Designing a minibinder for a Streptococcus DUF4176 protein

The target is a DUF4176 domain-containing protein from Streptococcus, possibly just one domain of it. Its binding site spans several strands, neighbouring loops and a helix near the C-terminus.

Target sequence: MSETLLPMGTVVKLKDQTELIIIGRGSLVEQNQELVYFEYTSVLVPTGYQQADQLYFFNNSDIREVVFMGYKNDAEIEFESNFYQLVKKAGFKKGVTEL

Starting 90-residue minibinder: GPTIKNLYFNVVVRGKAKDDDDDDDDEIKTMVFPSSIAVSDDKDTEAMFKRLRKAILDFRRKYKDRIGEPGIQEEARKDLRRLIRDVENQ

Co-folded model of the target and the binder:
């Protein structure tokens, strides 16, 4: 099974109908006294980012629909190719979103 | 040959803000620190990541109750960079 990492700027609709634009990949958050990772860091469409409290963290399993696919250049392709390999090597548990 | 690849991630710190202007006592504030760590394929990376996890959890504990202090974002950023470099070099 291949894992796919969506590029920067991708807009998704989550299963709870929240609409988000991806502005980062890979966030480490404490949950239940351990460190977990989320694939995506995002902000609401259309209000965007004002401060870190407005960030949403989610994973591929939370996505209902990809509304707009973000831009891929050579740097983005390399980022994707290394991301899951290195995260798996790191041994971080995947976090669970509150939808 | 030996290769070095960077793992990029954000370190997220959440905690209570203390505000004498008497906002909600349960208000949660957040700091986020873009970070990276160099990963070499010729070293014991399992031990390095164990050290990294501990360092990040300790870092979070150090700063979670200080969010909003003047200059704290920059102080914490410098501290985190130092911690990660130490993990890389051991």
């Amino acid at each position: 099974m291949s894992e796919t990492l969506l590029p920067m700027g991708t807009v998704v609709k989550l299963k709870d109908q929240t609409e988000l634009i991806i502005i980062g990949r890979g966030s480490l958050v404490e949950q239940n006294q351990e460190l977990v990772y989320f694939e995506y860091t995002s902000v609401l469409v259309p209000t965007g980012y004002q401060q870190a409290d407005q960030l949403y963290f989610f994973n591929n399993s939370d996505i209902r629909e990809v509304v707009f696919m973000g831009y891929k250049n050579d740097a983005e392709i390399e980022f994707e190719s290394n991301f899951y390999q290195l995260v798996k090597k790191a041994g971080f548990k995947k976090g669970v979103t509150e939808l | 040959g030996p290769t070095i690849k960077n793992l990029y991630f954000n370190v997220v710190v959440r905690g209570k803000a203390k505000d004498d202007d008497d906002d909600d006592d349960d208000e949660i504030k957040t700091m986020v620190f873009p970070s990276s760590i160099a990963v070499s394929d010729d070293k014991d990376t399992e031990a390095m990541f164990k050290r990294l996890r501990k360092a990040i959890l300790d870092f979070r504990r150090k700063y979670k109750d200080r969010i909003g202090e003047p200059g704290i974002q920059e102080e914490a950023r410098k501290d985190l960079r130092r911690l990660i470099r130490d993990v890389e070099n051991q």

The binder's first strand pairs with the target backbone at G26 and L28. Its second strand passes target A52, D53 and L55 at one end and L86 at the other, while its first helix meets target E30, L35 and the stretch from K89 to F92. Every effect described here rests on a model's assessment of a predicted interface, so structures and outcomes are computed, not measured.

Each candidate adds binder mutations to the running best, initially the starting design.

1. N6P/D41L leaves predicted affinity about the same. Position 6, on the first strand, only grazes target L86 with either side chain. In a loop, L41 settles against target Q85, whereas aspartate merely brushed K89. Binder K5 also trades its hydrogen bond to target N82 for a salt bridge with E78. Neither mutation is kept.

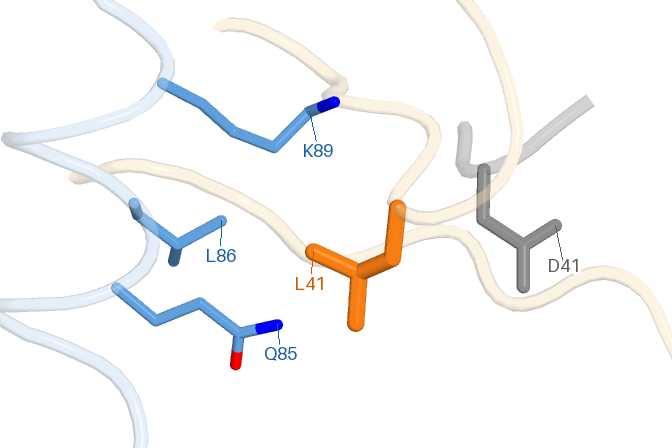
D41L beside target Q85, L86 and K89, with the old side chain gray, the new one orange and target residues blue. The close-ups each come from a single predicted structure, whose polar contacts are dashed; the text counts only contacts that most of the models share.

2. N10H/V12W/I28K is predicted to weaken binding greatly. Binder N10 and V12 supply the backbone pairing, with N10 also hydrogen bonding to target S27 and V12 fitting against L28, V29 and F57. Binder I28 is peripheral. Larger rings may crowd the paired strands, but the candidate cannot be placed reliably enough to check.

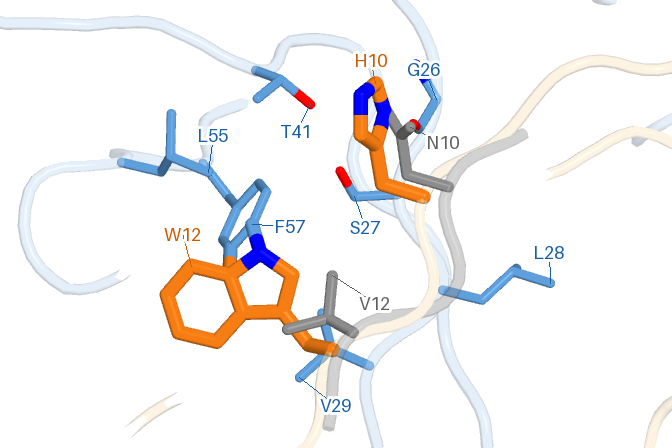
V12W and N10H near target G26 to V29, T41, L55 and F57.

3. Y8W/N10P is expected to reduce affinity sharply. Tryptophan rests on target F79 as tyrosine did. Proline retains the backbone bond with target L28 but loses the hydrogen bonds to G26 and S27. Having neither a backbone NH nor a polar side chain, it is the likelier cause, although the mutations are not separated.

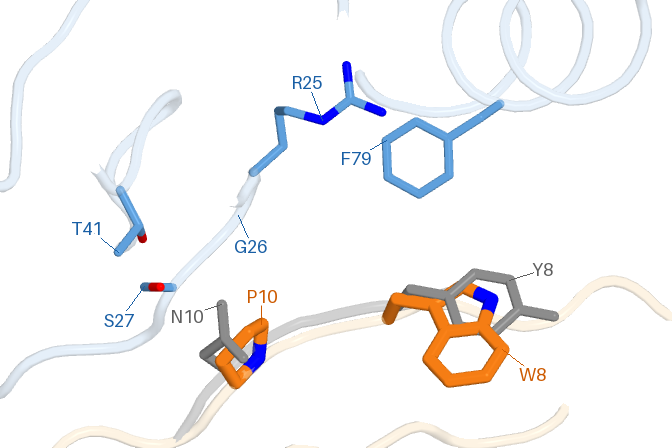
N10P and Y8W with target R25, G26, S27, T41 and F79.

4. With Y8E/V12M, binding is predicted to weaken substantially. Glutamate replaces the ring that lay on target F79 with a charge, and methionine replaces a compact, strand-favoring valine near target V29 and F57. Either could be costly, and no dependable bound arrangement emerges to distinguish them.

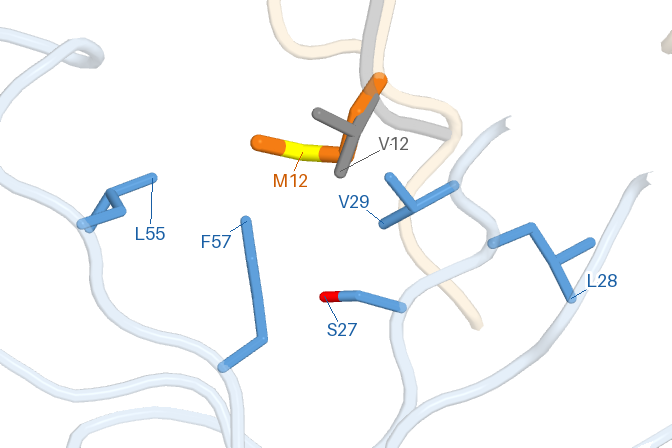
V12M among target S27, L28, V29, L55 and F57.

5. V39I/T45Y/R66K is expected to reduce affinity. On the second strand, I39 preserves the packing against target L86, while Y45, in a loop, makes fuller contact with target K89 than threonine did. Position 66 has no lasting contact either way. These contacts do not explain the loss.

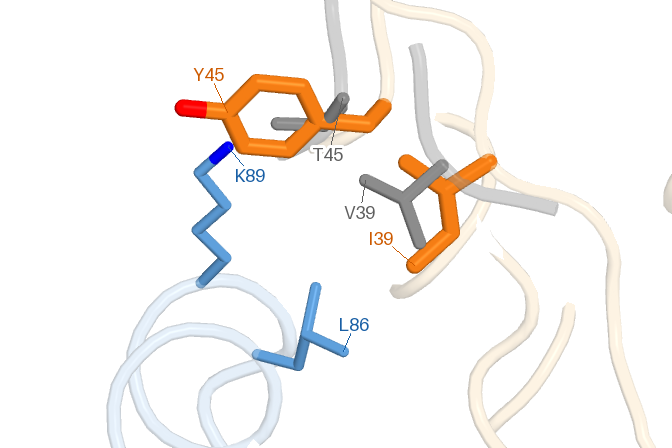
V39I and T45Y next to target L86 and K89.

6. L7R/R53E is predicted to weaken binding. R7 stays on target L86 and hydrogen bonds to Q85, but brings a positive charge close to K89. On the first helix, E53 bonds to the backbone of target L35, whereas arginine bonded to that of A90. Binder K5 and N10 lose their hydrogen bonds to target N82 and S27. Repulsion and lost bonds plausibly outweigh the new contacts.

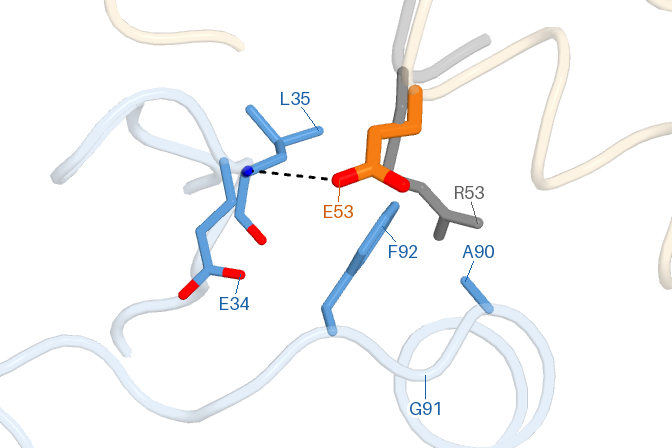
R53E with target E34, L35, A90, G91 and F92.

7. N6M/L7Q/F9A is expected to reduce affinity by a wide margin. M6 picks up target L86, but Q7 lets go of it, and A9 no longer covers target L28 as phenylalanine did. The binder shifts, separating its K5 from target N82 and its V39 from L86. This suggests that the hydrophobic side chains at 7 and 9 help seat the strand.

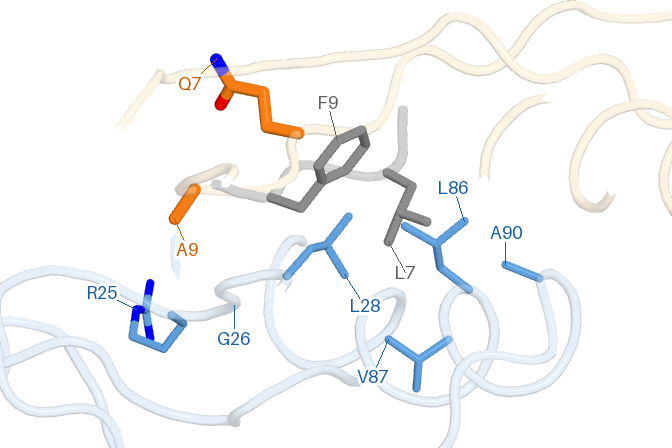
F9A and L7Q near target G26, L28, L86, V87 and A90.

8. For K5R/I28R/F49Y, the prediction is weaker binding. R5 leaves target N82 and L86 to bond with Q85, near the like charge of K89. R28 hardly reaches target D53, and Y49 keeps the old ring's contacts while adding target L86. Despite a new salt bridge from binder D44 to target K89, the repulsion and the loss of binder N10's bond to target S27 may tip the balance.

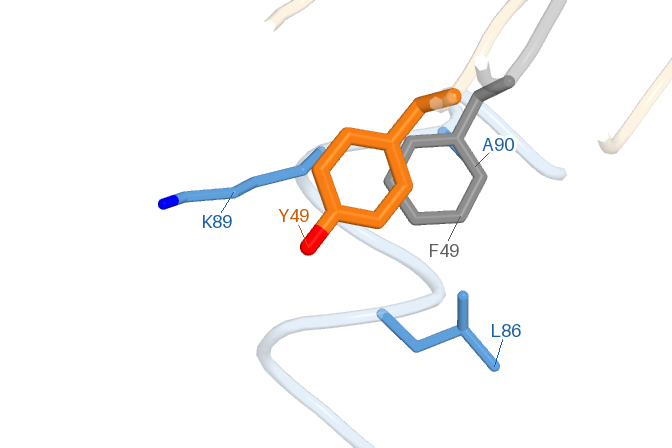
F49Y against target L86, K89 and A90.

9. N10L/V12M is predicted to weaken binding severely. Leucine is close to asparagine in size, but its side chain cannot hydrogen bond to target S27, and methionine gives up valine's branching. The binding geometry is uncertain, so disturbed strand pairing is only an inference. V12M also appears in candidate 4, but in neither case alone.

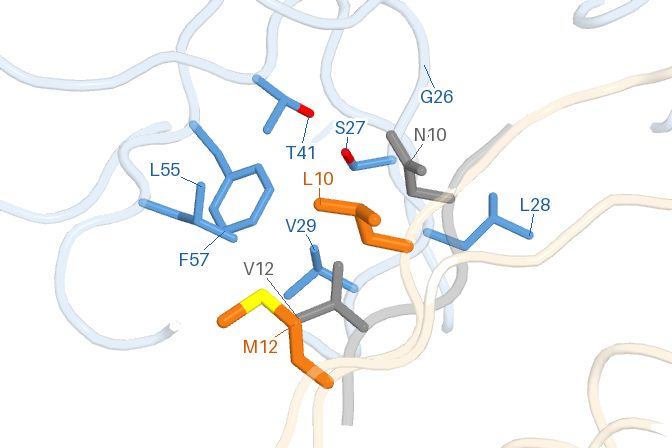
N10L and V12M beside target G26 to V29, T41, L55 and F57.

10. V32G/I56T is expected to reduce affinity greatly. Glycine removes the side chain that met target L55 and tends to destabilize strands. Threonine puts a smaller, polar group where the first helix touched target L35. Both plausibly erode hydrophobic packing, though the model offers no trustworthy placement.

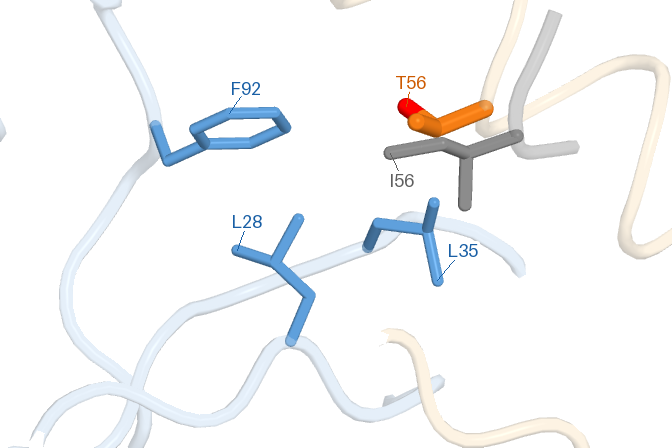
I56T near target L28, L35 and F92.

11. R14K/P34S makes little difference to predicted binding. Lysine retains the charge but only skims target F57, on which arginine rested, and position 34 stays out of steady contact. Binder N10 gains a hydrogen bond to the backbone of target G26, perhaps compensating. The starting design remains the running best.

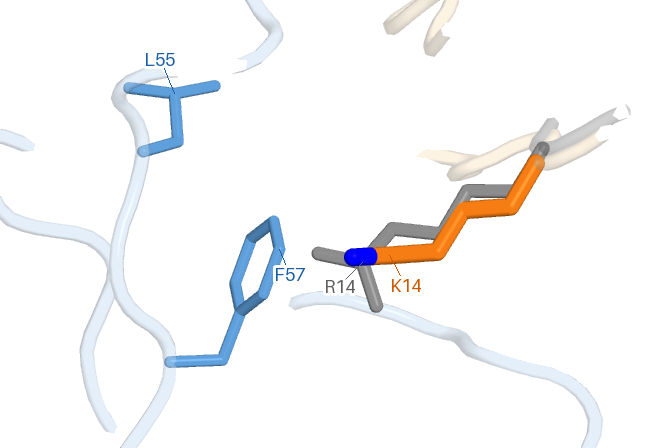
R14K beside target L55 and F57.

12. D41L/E88K is expected to enhance affinity, and it becomes the running best. L41 lies against target Q85 and makes a backbone hydrogen bond to K89, while binder R53 gains contact with target G91. K88, on the second helix, has no sustained contact. Since D41L brings no net gain alongside N6P, leucine cannot take sole credit: E88K may help indirectly, or N6P may have masked a benefit.

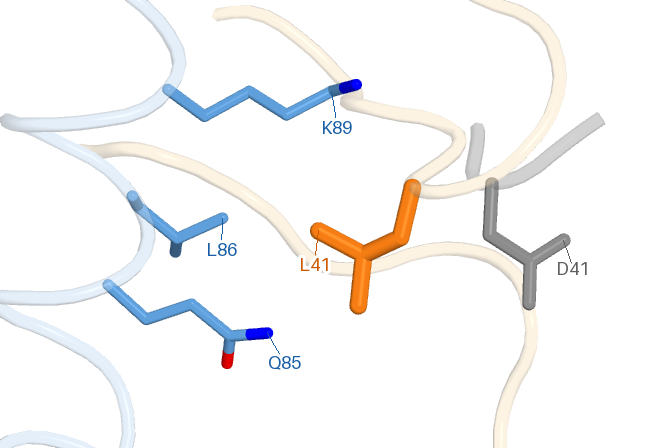
D41L with target Q85, L86 and K89.

13. Against this new running best, F49M/L52D is predicted to weaken binding drastically. Methionine replaces the ring that sat on target K89 and A90, and aspartate puts a charge where leucine lightly touched target F92. Lost packing or a destabilized first helix could be responsible, but the bound position is unresolved.

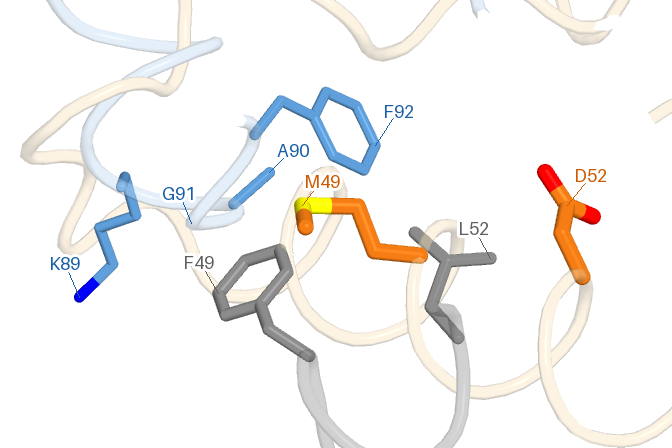
F49M and L52D, overlaid on the earlier design's pose, with target K89, A90, G91 and F92.

14. F49R/L57V is expected to reduce affinity steeply. R49 still contacts target K89 and A90 and adds a hydrogen bond to the K89 backbone, yet a positive charge may suit that lysine's neighbourhood poorly. The shorter V57 keeps target L35 but loses E30, and binder R53 comes away from target G91. The helix probably fits less snugly.

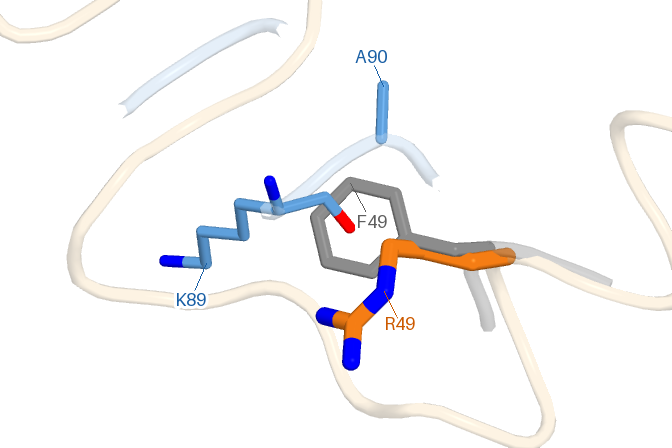
F49R next to target K89 and A90.

15. With T30R/L57Y, binding is predicted to weaken greatly. Binder T30 nestled against target A52 and D53 and hydrogen bonded to D53, while binder L57 lay on target E30 and L35. Arginine might seem a good partner for aspartate, but both replacements may be too bulky. There is no reliable complex to confirm this.

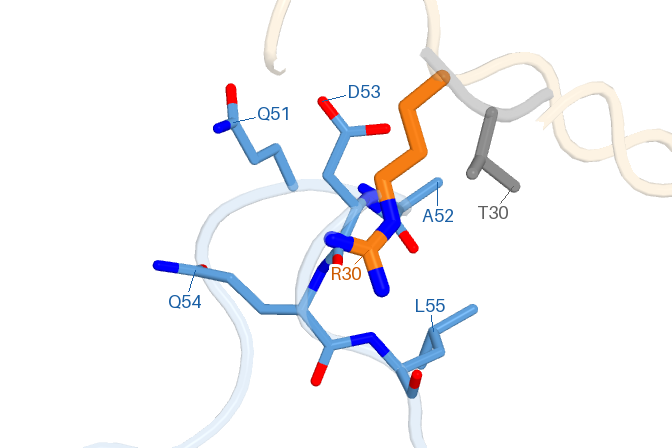
T30R, superimposed on the earlier design's pose, with target Q51 to L55.

16. F9E/R14M/I56L is expected to reduce affinity substantially. The original residues met target L28, F57 and L35, respectively. Putting a carboxylate where phenylalanine covered a leucine looks the most damaging change, but with simultaneous mutations and an uncertain placement, that remains a chemical guess.

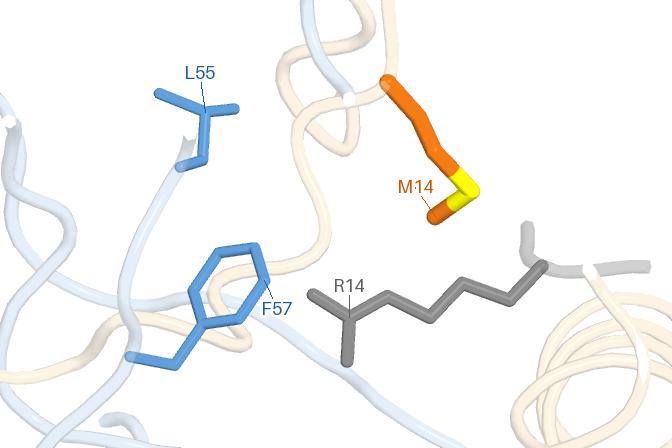
R14M, laid over the earlier design's pose, with target L55 and F57.

17. E27K/S40D/R60I is predicted to strengthen binding, and all three mutations join the running best. K27 makes no steady contact but removes a negative charge near target D53, plausibly relieving repulsion. D40 only brushes target K89, as serine did. I60 gives up arginine's salt bridge with target E30 and sits loosely by L28, V29 and L35. Elsewhere, binder L7 reaches target F92, binder I56 reaches target L28, and binder R14 bonds to the backbone of target L55. The gain cannot be assigned to any one mutation.

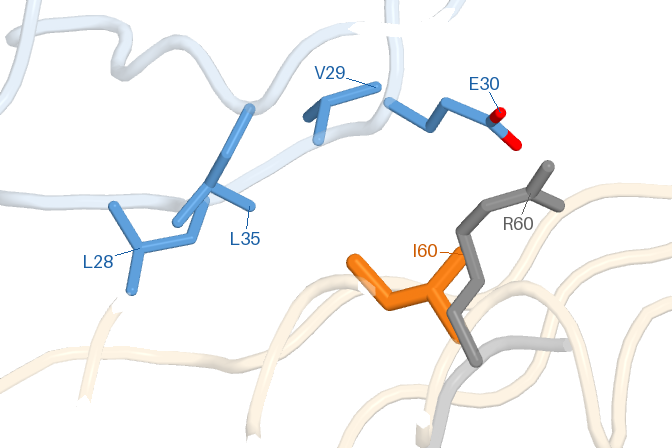
R60I near target L28, V29, E30 and L35.

18. V12F/R53Q is expected to reduce affinity. F12 keeps the backbone bond with target L28 and spreads onto S27, T41 and L55, while Q53 bonds to the backbone of target A90 and G91. However, position 12 stops packing against target L28, binder K5 loses its salt bridge with target E78, and binder N10 and T45 loosen from target S27 and K89. The local gains may come at the expense of the wider fit.

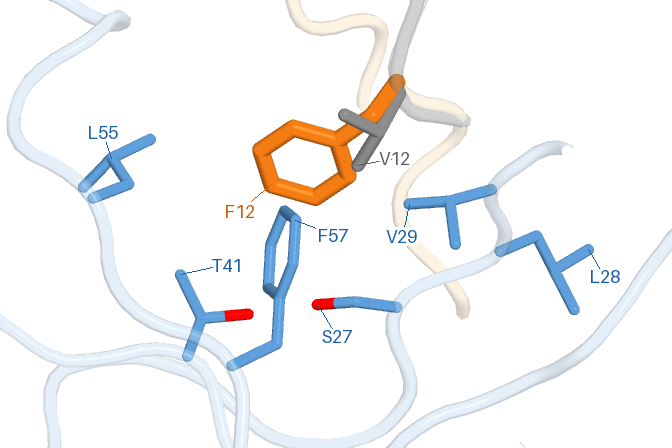
V12F among target S27, L28, V29, T41, L55 and F57.

19. K29Y/L41K/I56R is predicted to weaken binding sharply. Y29 forfeits a salt bridge with target D53, K41 loses the close fit against target Q85, and binder T45 slips off target K89. R56 still meets target L28 and L35, but presses a charged side chain onto hydrophobic ones. Each change could contribute.

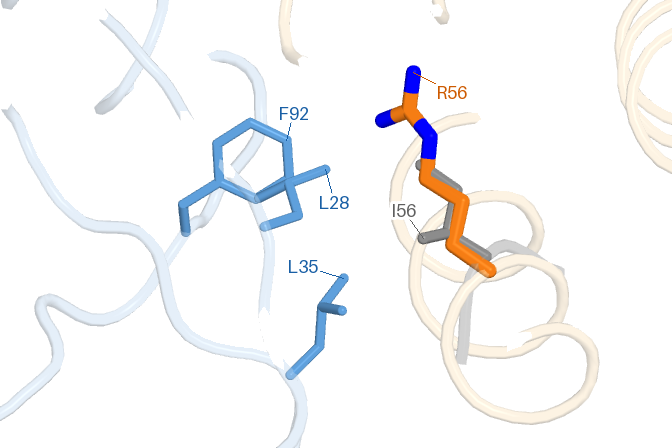
I56R beside target L28, L35 and F92.

The best design overall is candidate 17, which carries E27K/S40D/D41L/R60I/E88K. It is predicted to bind far more strongly than the starting design, and its interface is modelled with confidence.

Final sequence: GPTIKNLYFNVVVRGKAKDDDDDDDDKIKTMVFPSSIAVDLDKDTEAMFKRLRKAILDFIRKYKDRIGEPGIQEEARKDLRRLIRDVKNQ

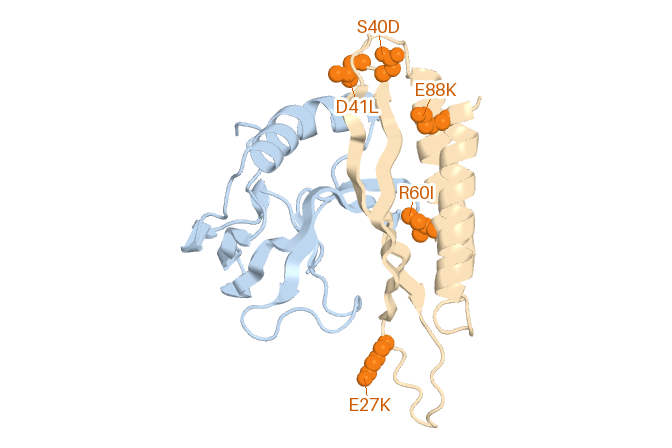
The final complex, with the target pale blue, the binder pale orange and side chains that differ from the start shown as orange spheres.

So what does this target want? The predictions favor a binder strand paired with target G26 and L28, with asparagine at 10 to bond to target S27 and a compact valine at 12 against V29 and F57. Alongside, they favor leucine at 7 for target L86 and F92, and aromatics at 8 and 9 for target F79 and L28. On the first helix, the preferred set is phenylalanine at 49 against target K89 and A90, arginine at 53 for the A90 backbone, and aliphatic residues at 56 and 57 over target L35.

Around that core, the favored design has lysines at 5 and 29 facing target E78 and D53, a small polar threonine at 30 by target A52 and D53, and leucine at 41 on target Q85. Binder R61 and K64 form salt bridges with target E30, so position 60 need not supply one.

The predictions argue against proline or bulky replacements in the paired segment, charged or much smaller residues at hydrophobic contacts, and like charges near target K89 or D53. Extra contacts alone do not ensure higher predicted affinity. Because every candidate changes several residues, these preferences are inferences from combinations.